How do you grip a stretch of protein that is mostly loop and crowded with positive charge? Arginine and lysine offer charged tips, but they are long, flexible and comfortable in water, and a binder has to compensate for the water it displaces. That was the problem posed by this site on a PilZ domain-containing protein from an unclassified Methylobacterium.

Here is the target sequence: MTERRNLPRKRVLKAAKIIFSHGGSVMDCTVRNVSNAGAKLTLPSSVGVPETFTLVIEADGTQHACKLIRRESEAVGVQFVSSLT

And here is the starting antibody Fv: VH: DVQLQESGPSLVKPSQTLSLTCSVTGDLVSSDFWSWIRKFPGNRLEYMGYVDDGGNTEYNPSLKSRISITRDTSKNQYYLDLNSVTTEDTATYYCANNDLDYWGQGTLVTVSA VL: DIVLTQSPATLSVTPGNSVSLSCRASQSVGISVHWYQQKSHESPRLLIKAAKILNSGIPSRFSGSGSGTDFTLSINSVETEDFGMYFCQQIDDGKDTFGGGTKLEIK

Structure prediction before any mutation:
Amino acid sequence: MTERRNLPRKRVLKAAKIIFSHGGSVMDCTVRNVSNAGAKLTLPSSVGVPETFTLVIEADGTQHACKLIRRESEAVGVQFVSSLT
Amino acid sequence: DVQLQESGPSLVKPSQTLSLTCSVTGDLVSSDFWSWIRKFPGNRLEYMGYVDDGGNTEYNPSLKSRISITRDTSKNQYYLDLNSVTTEDTATYYCANNDLDYWGQGTLVTVSA
Amino acid sequence: DIVLTQSPATLSVTPGNSVSLSCRASQSVGISVHWYQQKSHESPRLLIKAAKILNSGIPSRFSGSGSGTDFTLSINSVETEDFGMYFCQQIDDGKDTFGGGTKLEIK
């Protein structure tokens, strides 16, 4: 049995926004499989999603600084980072 | 395209363990979340639980003491074990992917003395 | 547990007419609702995801709306292949629940 450092990934479905260019650009997405370290985001097209951005979960306003880890045609995998400084 | 196929016994006696296999083609079991769902007589659906892409599980609280979902990434399969079954566990059992847009065809399991 | 109440339990419609099916959650679920069709002897077919997004391959006569506690599946100009059971589901990390279903039948 391999030891795991992150919490199990949660199976969710939450509306969110990808925000970049200092707040000047916004893309709609859905947060899927989430942990304390990252998430899978789905959207109509991953074209134009930048390497870093802020993710805002609409239901509660929770924000995550994100780094793009993986790009698929209709999804991206992201890593949560400590802050955008 | 992802395809899922349930297999296992169609008849199980009360107090035994119901064991089913889902065989997956077109995607890797290690790369996604995989679910079990069942449909009782009378058209009631119940979500049973999932295994995540790291092998961790989450179960419906109503089943937590009796259910186990496992996987074998080398065979590209995942499994359902439901312990101590009763006639109330008679249902059609489905495996499905994370997005629930690909389902197996379902397998009817009858629990009868 | 979050209870999803679907109404009506049975809906009789003449082909060509439009219908709306209701799914009401006992507490807010945001947009975390899927809609399914299930015909006899078939697996559930995902129609609408995340309350309003039409799944690939589903005819545009199907649409979904709502957020929070009240959700609607609409079928514009019902066709004969649309008769069957319809279910809503809320997604909640293993604590998912389904509605009791609406049977759509020919009038």

I number each chain sequentially and call the antibody's residues heavy or light. The site took in the target's loop from N6 to L13, along with its strand residues K14, A15, R32, N33 and K40. Every structure and outcome I describe was computed, by comparing predicted interfaces, and none was measured. Each candidate was built on the best design so far, which I call the reference.

## Candidate 1: heavy F33Y, D53N and D99T

The predicted effect of heavy F33Y, D53N and D99T together was much weaker binding. In the reference, heavy F33 lay against target R9, R11 and N33, while heavy D53 and D99 formed salt bridges with target R9 and R32, respectively. The candidate gave up both charges, added a hydroxyl to the ring, and could not be placed reliably on the target. We cannot divide the blame among the three.

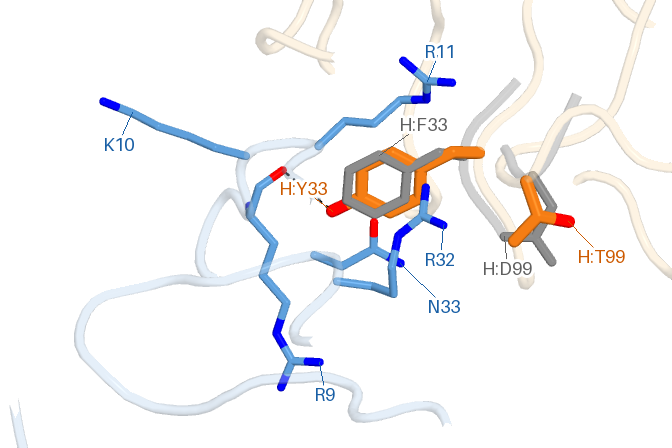
Heavy F33Y and D99T with target R9, K10, R11, R32 and N33, showing old side chains in gray, new ones in orange and the target in blue. The close-ups each come from a single predicted structure, whose polar contacts are dashed; the text follows the consensus of the predictions, so the two can differ.

## Candidate 2: light D92I

Light D92I was predicted to impair binding. Both the aspartate and the isoleucine, in CDR-L3, only grazed target R11, but next door light D93 lost a hydrogen bond to that arginine's backbone. A branched, hydrophobic side chain may have disturbed the loop that presented its neighbor.

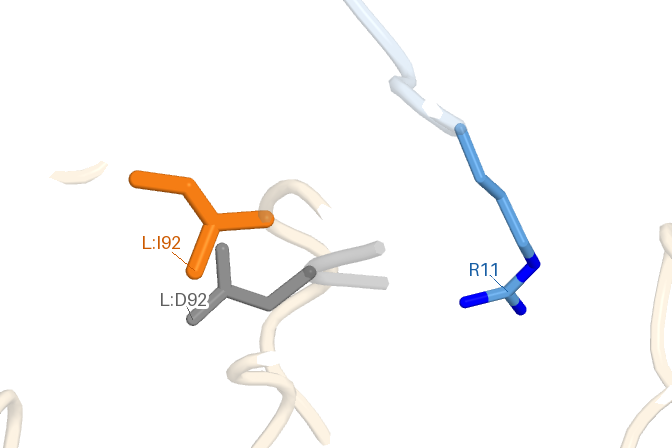
Light D92I with target R11.

## Candidate 3: light D93S

What light D93S did to predicted binding was improve it. The aspartate had rested on target K10 and hydrogen-bonded to the backbone of target R11. Serine gave up the lysine contact, kept the backbone-to-backbone bond with R11, and bonded to that arginine through its own backbone as well. Elsewhere, heavy Y47 gained a hydrogen bond to target R11 and heavy N56 gained one to the backbone of target N6, while heavy N98 lost its backbone bond to R11. The smaller residue perhaps let the target loop settle differently. This became the reference.

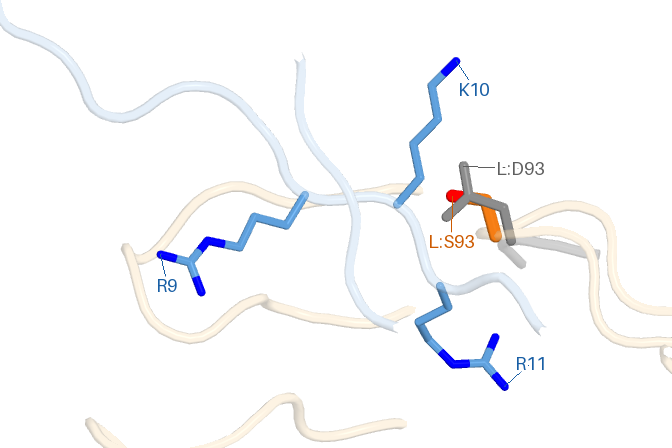
Light D93S with target R9, K10 and R11.

## Candidate 4: light D96E

In the light D96E candidate, modelled recognition of the target was poorer. The salt bridge from this CDR-L3 position to target R11 survived, and heavy N98 gained packing and a backbone hydrogen bond with the arginine, but light S93 lost its newly acquired bond to it. I would infer that the extra methylene held the same charge in a less suitable place.

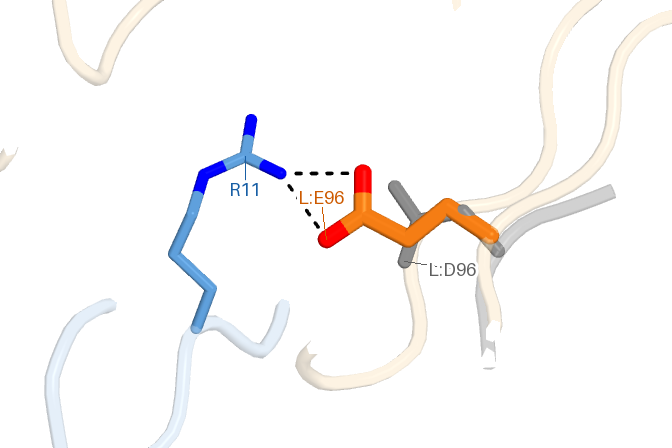
Light D96E with target R11.

## Candidate 5: light D96L

The expected effect of light D96L on affinity was severely detrimental. Leucine is branched much like aspartate but cannot form the salt bridge to target R11, and no convincing complex emerged. Enclosing an arginine without that countercharge was probably too costly.

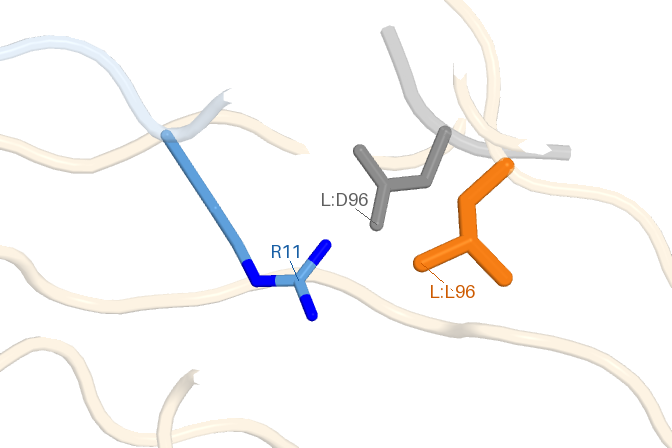
Light D96L with target R11.

## Candidate 6: heavy N56E

Heavy N56E likely left complex formation about where it was. In CDR-H2, glutamate still leaned on target P8 but dropped the asparagine's hydrogen bond to the backbone of target N6, and light A50 lost touch with target L13. The new charge found no salt bridge, even on so basic a site. The reference kept its asparagine.

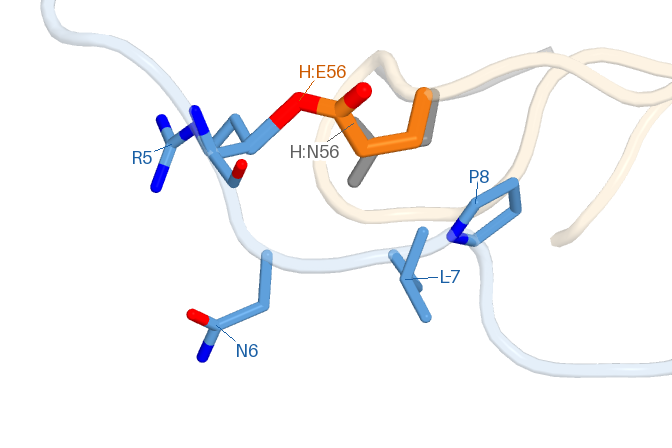
Heavy N56E with target R5, N6, L7 and P8.

## Candidate 7: heavy N98E

The predicted effect of heavy N98E was stronger binding. This CDR-H3 asparagine had hydrogen-bonded to target R11 and N33. Glutamate let go of R11, held on to N33 and formed a salt bridge with target K40. Here the added charge had a partner within reach, which plausibly explains the gain. The mutation joined light D93S in the reference.

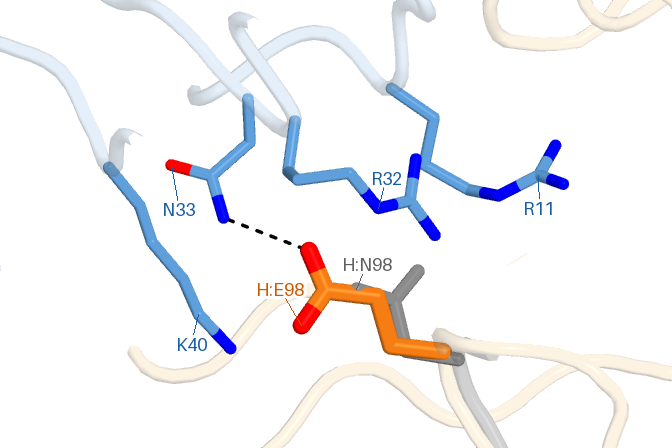
Heavy N98E with target R11, R32, N33 and K40.

## Candidate 8: heavy G54S and E98L, light D96Y

Heavy G54S and E98L with light D96Y were predicted to impair binding badly. Heavy G54 had only brushed target N6, but the other two mutations removed the acids paired with target K40 and R11. No dependable binding mode was found. Losing light D96 had been very costly before, though this combination isolated none of its members.

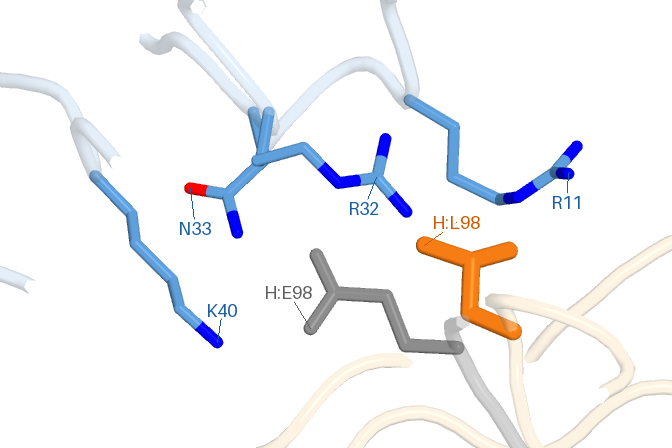
Heavy E98L, laid onto the earlier design's pose, with target R11, R32, N33 and K40.

## Candidate 9: heavy D52S

What heavy D52S did to predicted binding was reduce it sharply. The aspartate in CDR-H2 had packed against target R9 and hydrogen-bonded to its backbone, whereas serine made no lasting contact. Heavy Y50 and N56 also lost their bonds to the backbone of target R9 and N6, respectively. The aspartate seems to have supported a whole network along the target's main chain.

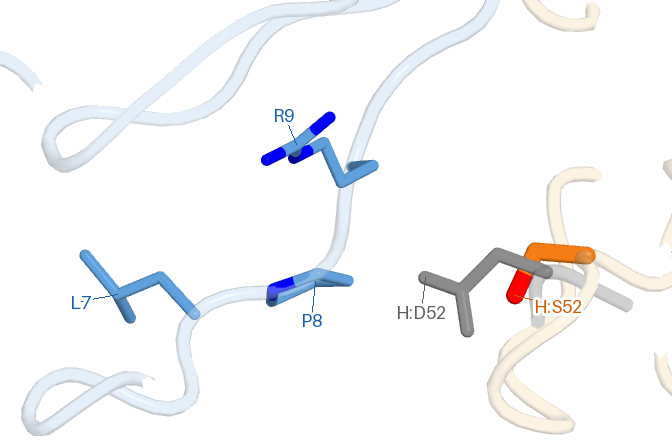
Heavy D52S with target L7, P8 and R9.

## Candidate 10: heavy F33V and D53T, light D92M

With heavy F33V, heavy D53T and light D92M, modelled recognition was far poorer, and the pose was too uncertain to interpret. In this reference, heavy D53 and light D92 were only in glancing contact with target R9 and R11, respectively. It is tempting to blame the loss of the heavy F33 ring, but a slight contact does not make a residue dispensable, and any of the three could have contributed.

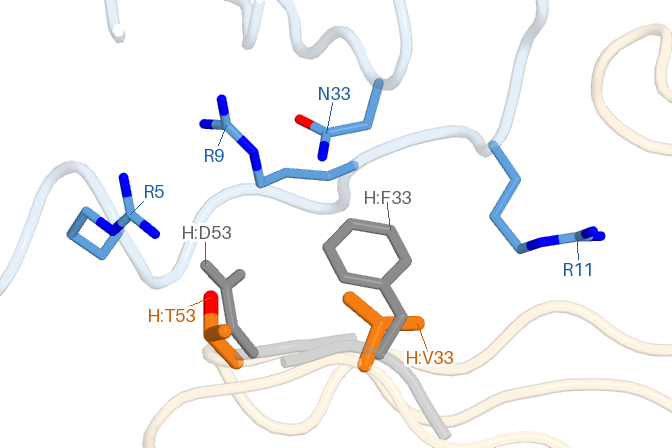
Heavy F33V and D53T, laid onto the earlier design's pose, with target R5, R9, R11 and N33.

## Candidate 11: heavy Y50S

The expected effect of heavy Y50S on affinity was detrimental. This CDR-H2 tyrosine had lain against target R11 and hydrogen-bonded to the backbone of target R9 and R11. Serine scarcely reached R11, and light S93 lost a bond to it too. Heavy E58 stepped in with packing, a hydrogen bond and a salt bridge to the same arginine, but that apparently did not replace a hydroxyl held out on a rigid ring.

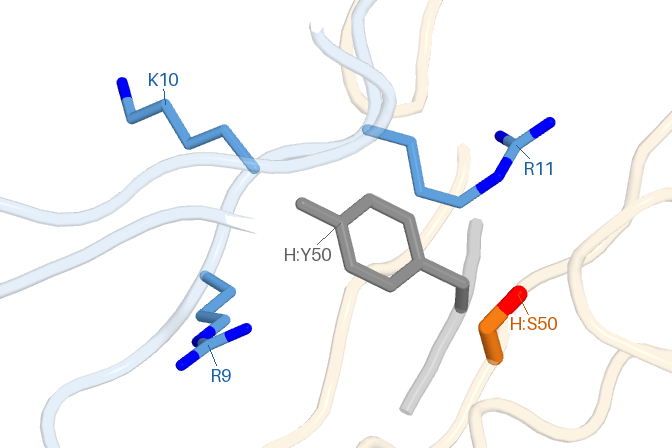
Heavy Y50S with target R9, K10 and R11.

## Candidate 12: heavy F33W

Heavy F33W likely disfavored complex formation strongly. At this CDR-H1 position, tryptophan touched target R9, R11 and N33 just as phenylalanine had, so the contacts do not explain the result. The larger ring may simply have fitted less well.

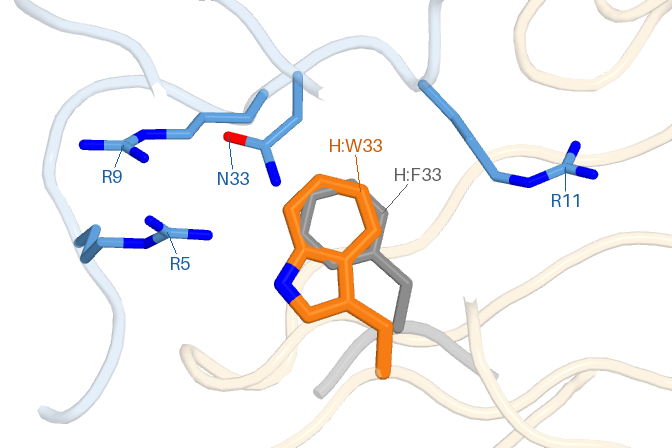
Heavy F33W with target R5, R9, R11 and N33.

## Candidate 13: heavy F33D

The predicted effect of heavy F33D was much weaker binding. You might expect an acid to do well between target R9 and R11, yet without the ring that had packed on them and on target N33, the model found no trustworthy pose. Taken with the tryptophan, this suggested a need for a flat, nonpolar surface of a particular size.

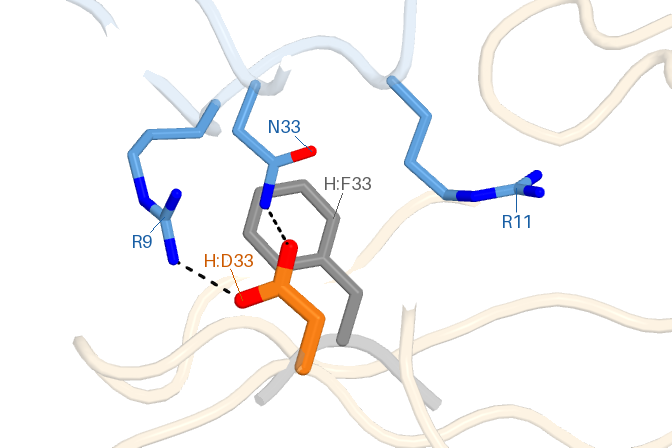
Heavy F33D with target R9, R11 and N33.

## Candidate 14: light D96P

Light D96P was predicted to impair binding severely, and again the complex could not be modelled with confidence. Proline removed the charge that had paired with target R11 and may also have constrained CDR-L3. Notice that glutamate, which kept the salt bridge, had been the mildest replacement here.

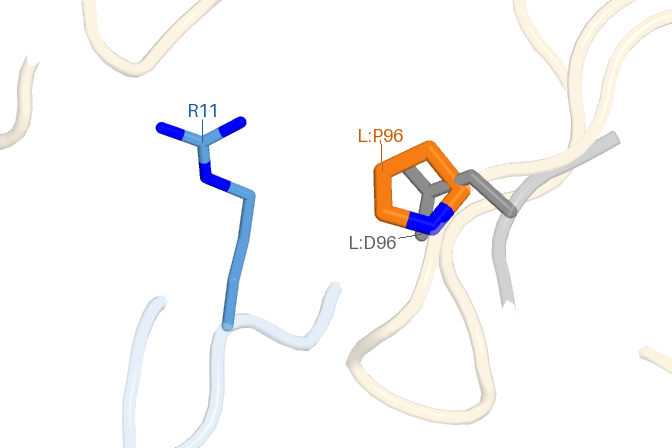
Light D96P with target R11.

## Candidate 15: heavy D53G

What heavy D53G did to predicted binding was reduce it greatly. The aspartate had only skimmed target R9, and glycine made no stable contact. The damage appeared nearby: heavy F33 came away from target R11, and heavy D52 and N56 lost their bonds to the backbone of target R9 and N6. Glycine may have loosened CDR-H2, and the loss of charge beside an arginine could have added to the cost.

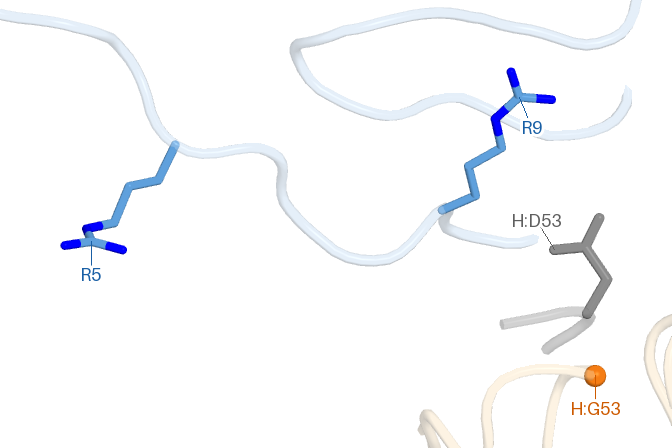
Heavy D53G with target R5 and R9.

## Candidate 16: heavy F33L, Y50H and D52P

With heavy F33L, Y50H and D52P, modelled recognition was far poorer. The original residues had together held target R9 and R11 through packing and bonds to their backbone, and no credible pose remained without them. Each position had been sensitive on its own, although these particular replacements were never separated.

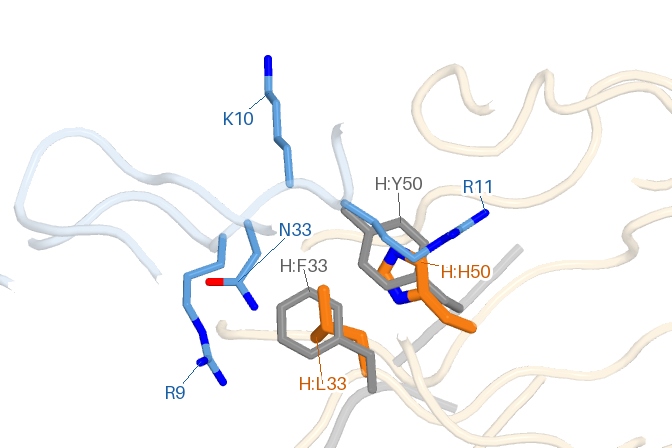
Heavy F33L and Y50H with target R9, K10, R11 and N33.

## Candidate 17: heavy S31R, light H34E and S93D

The expected effect of heavy S31R with light H34E and S93D on affinity was beneficial. Heavy position 31 made no persistent contact as either residue, and light E34 packed against target L13 as the histidine had. Light D93, the original residue, recovered its contacts with target K10 and the backbone of R11. Heavy E98 gained a backbone bond to target R11 and packing on R32, and light I31 reached target L13, while heavy Y47 lost its bond to R11.

Serine had earlier beaten aspartate at light 93, so either the preference depended on context or the other mutations outweighed the reversal. No single mutation can take the credit, and all three passed into the reference.

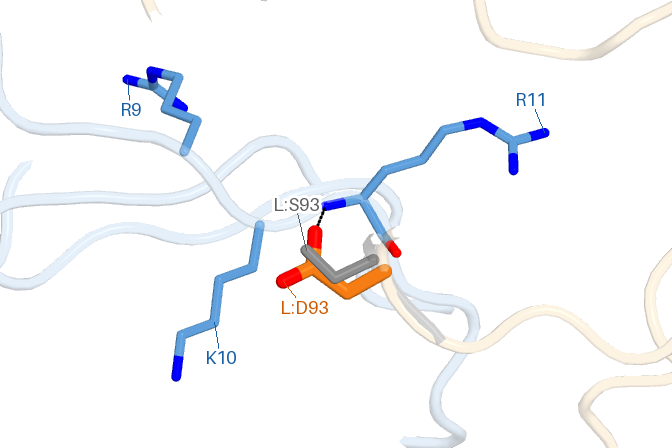
Light S93D with target R9, K10 and R11.

## Candidate 18: light D92N

Light D92N likely left complex formation essentially unaffected. Asparagine, like aspartate, was only just in contact with target R11, and a salt bridge appeared elsewhere between heavy R71 and target E3 without evident benefit. Set beside the isoleucine, this suggested that a small polar side chain mattered more here than charge. The reference stayed as it was.

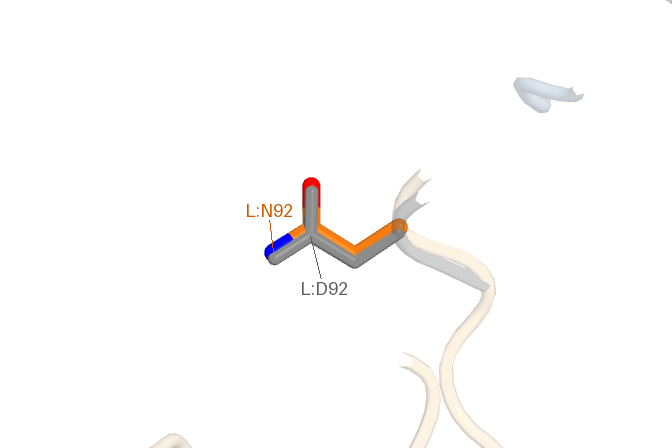
Light D92N, with no target residue close enough to be drawn.

## What the predictions favored

The best design was candidate 17, with a confidently modelled interface and far better predicted binding than the start. It differed from the start by heavy S31R, heavy N98E and light H34E.

Here is its sequence: VH: DVQLQESGPSLVKPSQTLSLTCSVTGDLVSRDFWSWIRKFPGNRLEYMGYVDDGGNTEYNPSLKSRISITRDTSKNQYYLDLNSVTTEDTATYYCANEDLDYWGQGTLVTVSA VL: DIVLTQSPATLSVTPGNSVSLSCRASQSVGISVEWYQQKSHESPRLLIKAAKILNSGIPSRFSGSGSGTDFTLSINSVETEDFGMYFCQQIDDGKDTFGGGTKLEIK

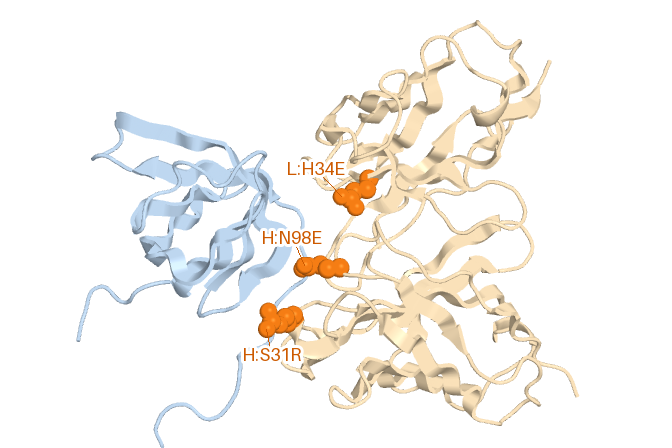
The whole final complex, with the target in pale blue, the binder in pale orange and side chains that differ from the start as orange spheres.

So what did this target want? The predictions favored surrounding target R11 with a short acid at light 96, phenylalanine at heavy 33 and tyrosine at heavy 50. They favored aspartates at heavy 52 and 53 by target R9, and glutamate at heavy 98 to reach target K40. Heavy D99 paired with target R32, and light I31, A50 and I91 packed around target L13, though none of these was tested alone. Light 93 bonded to the backbone of target R11 as either serine or aspartate, and light 92 did best small and polar.

The predictions argued against lengthening or neutralizing light D96, enlarging or charging heavy F33, and trimming back heavy Y50, D52 or D53, even where direct contact looked slight. Negative charge alone was not enough on this basic site: the models favored acids placed to meet a specific partner, alongside rings that fitted the arginines and hydrogen bonds that held the loop's backbone.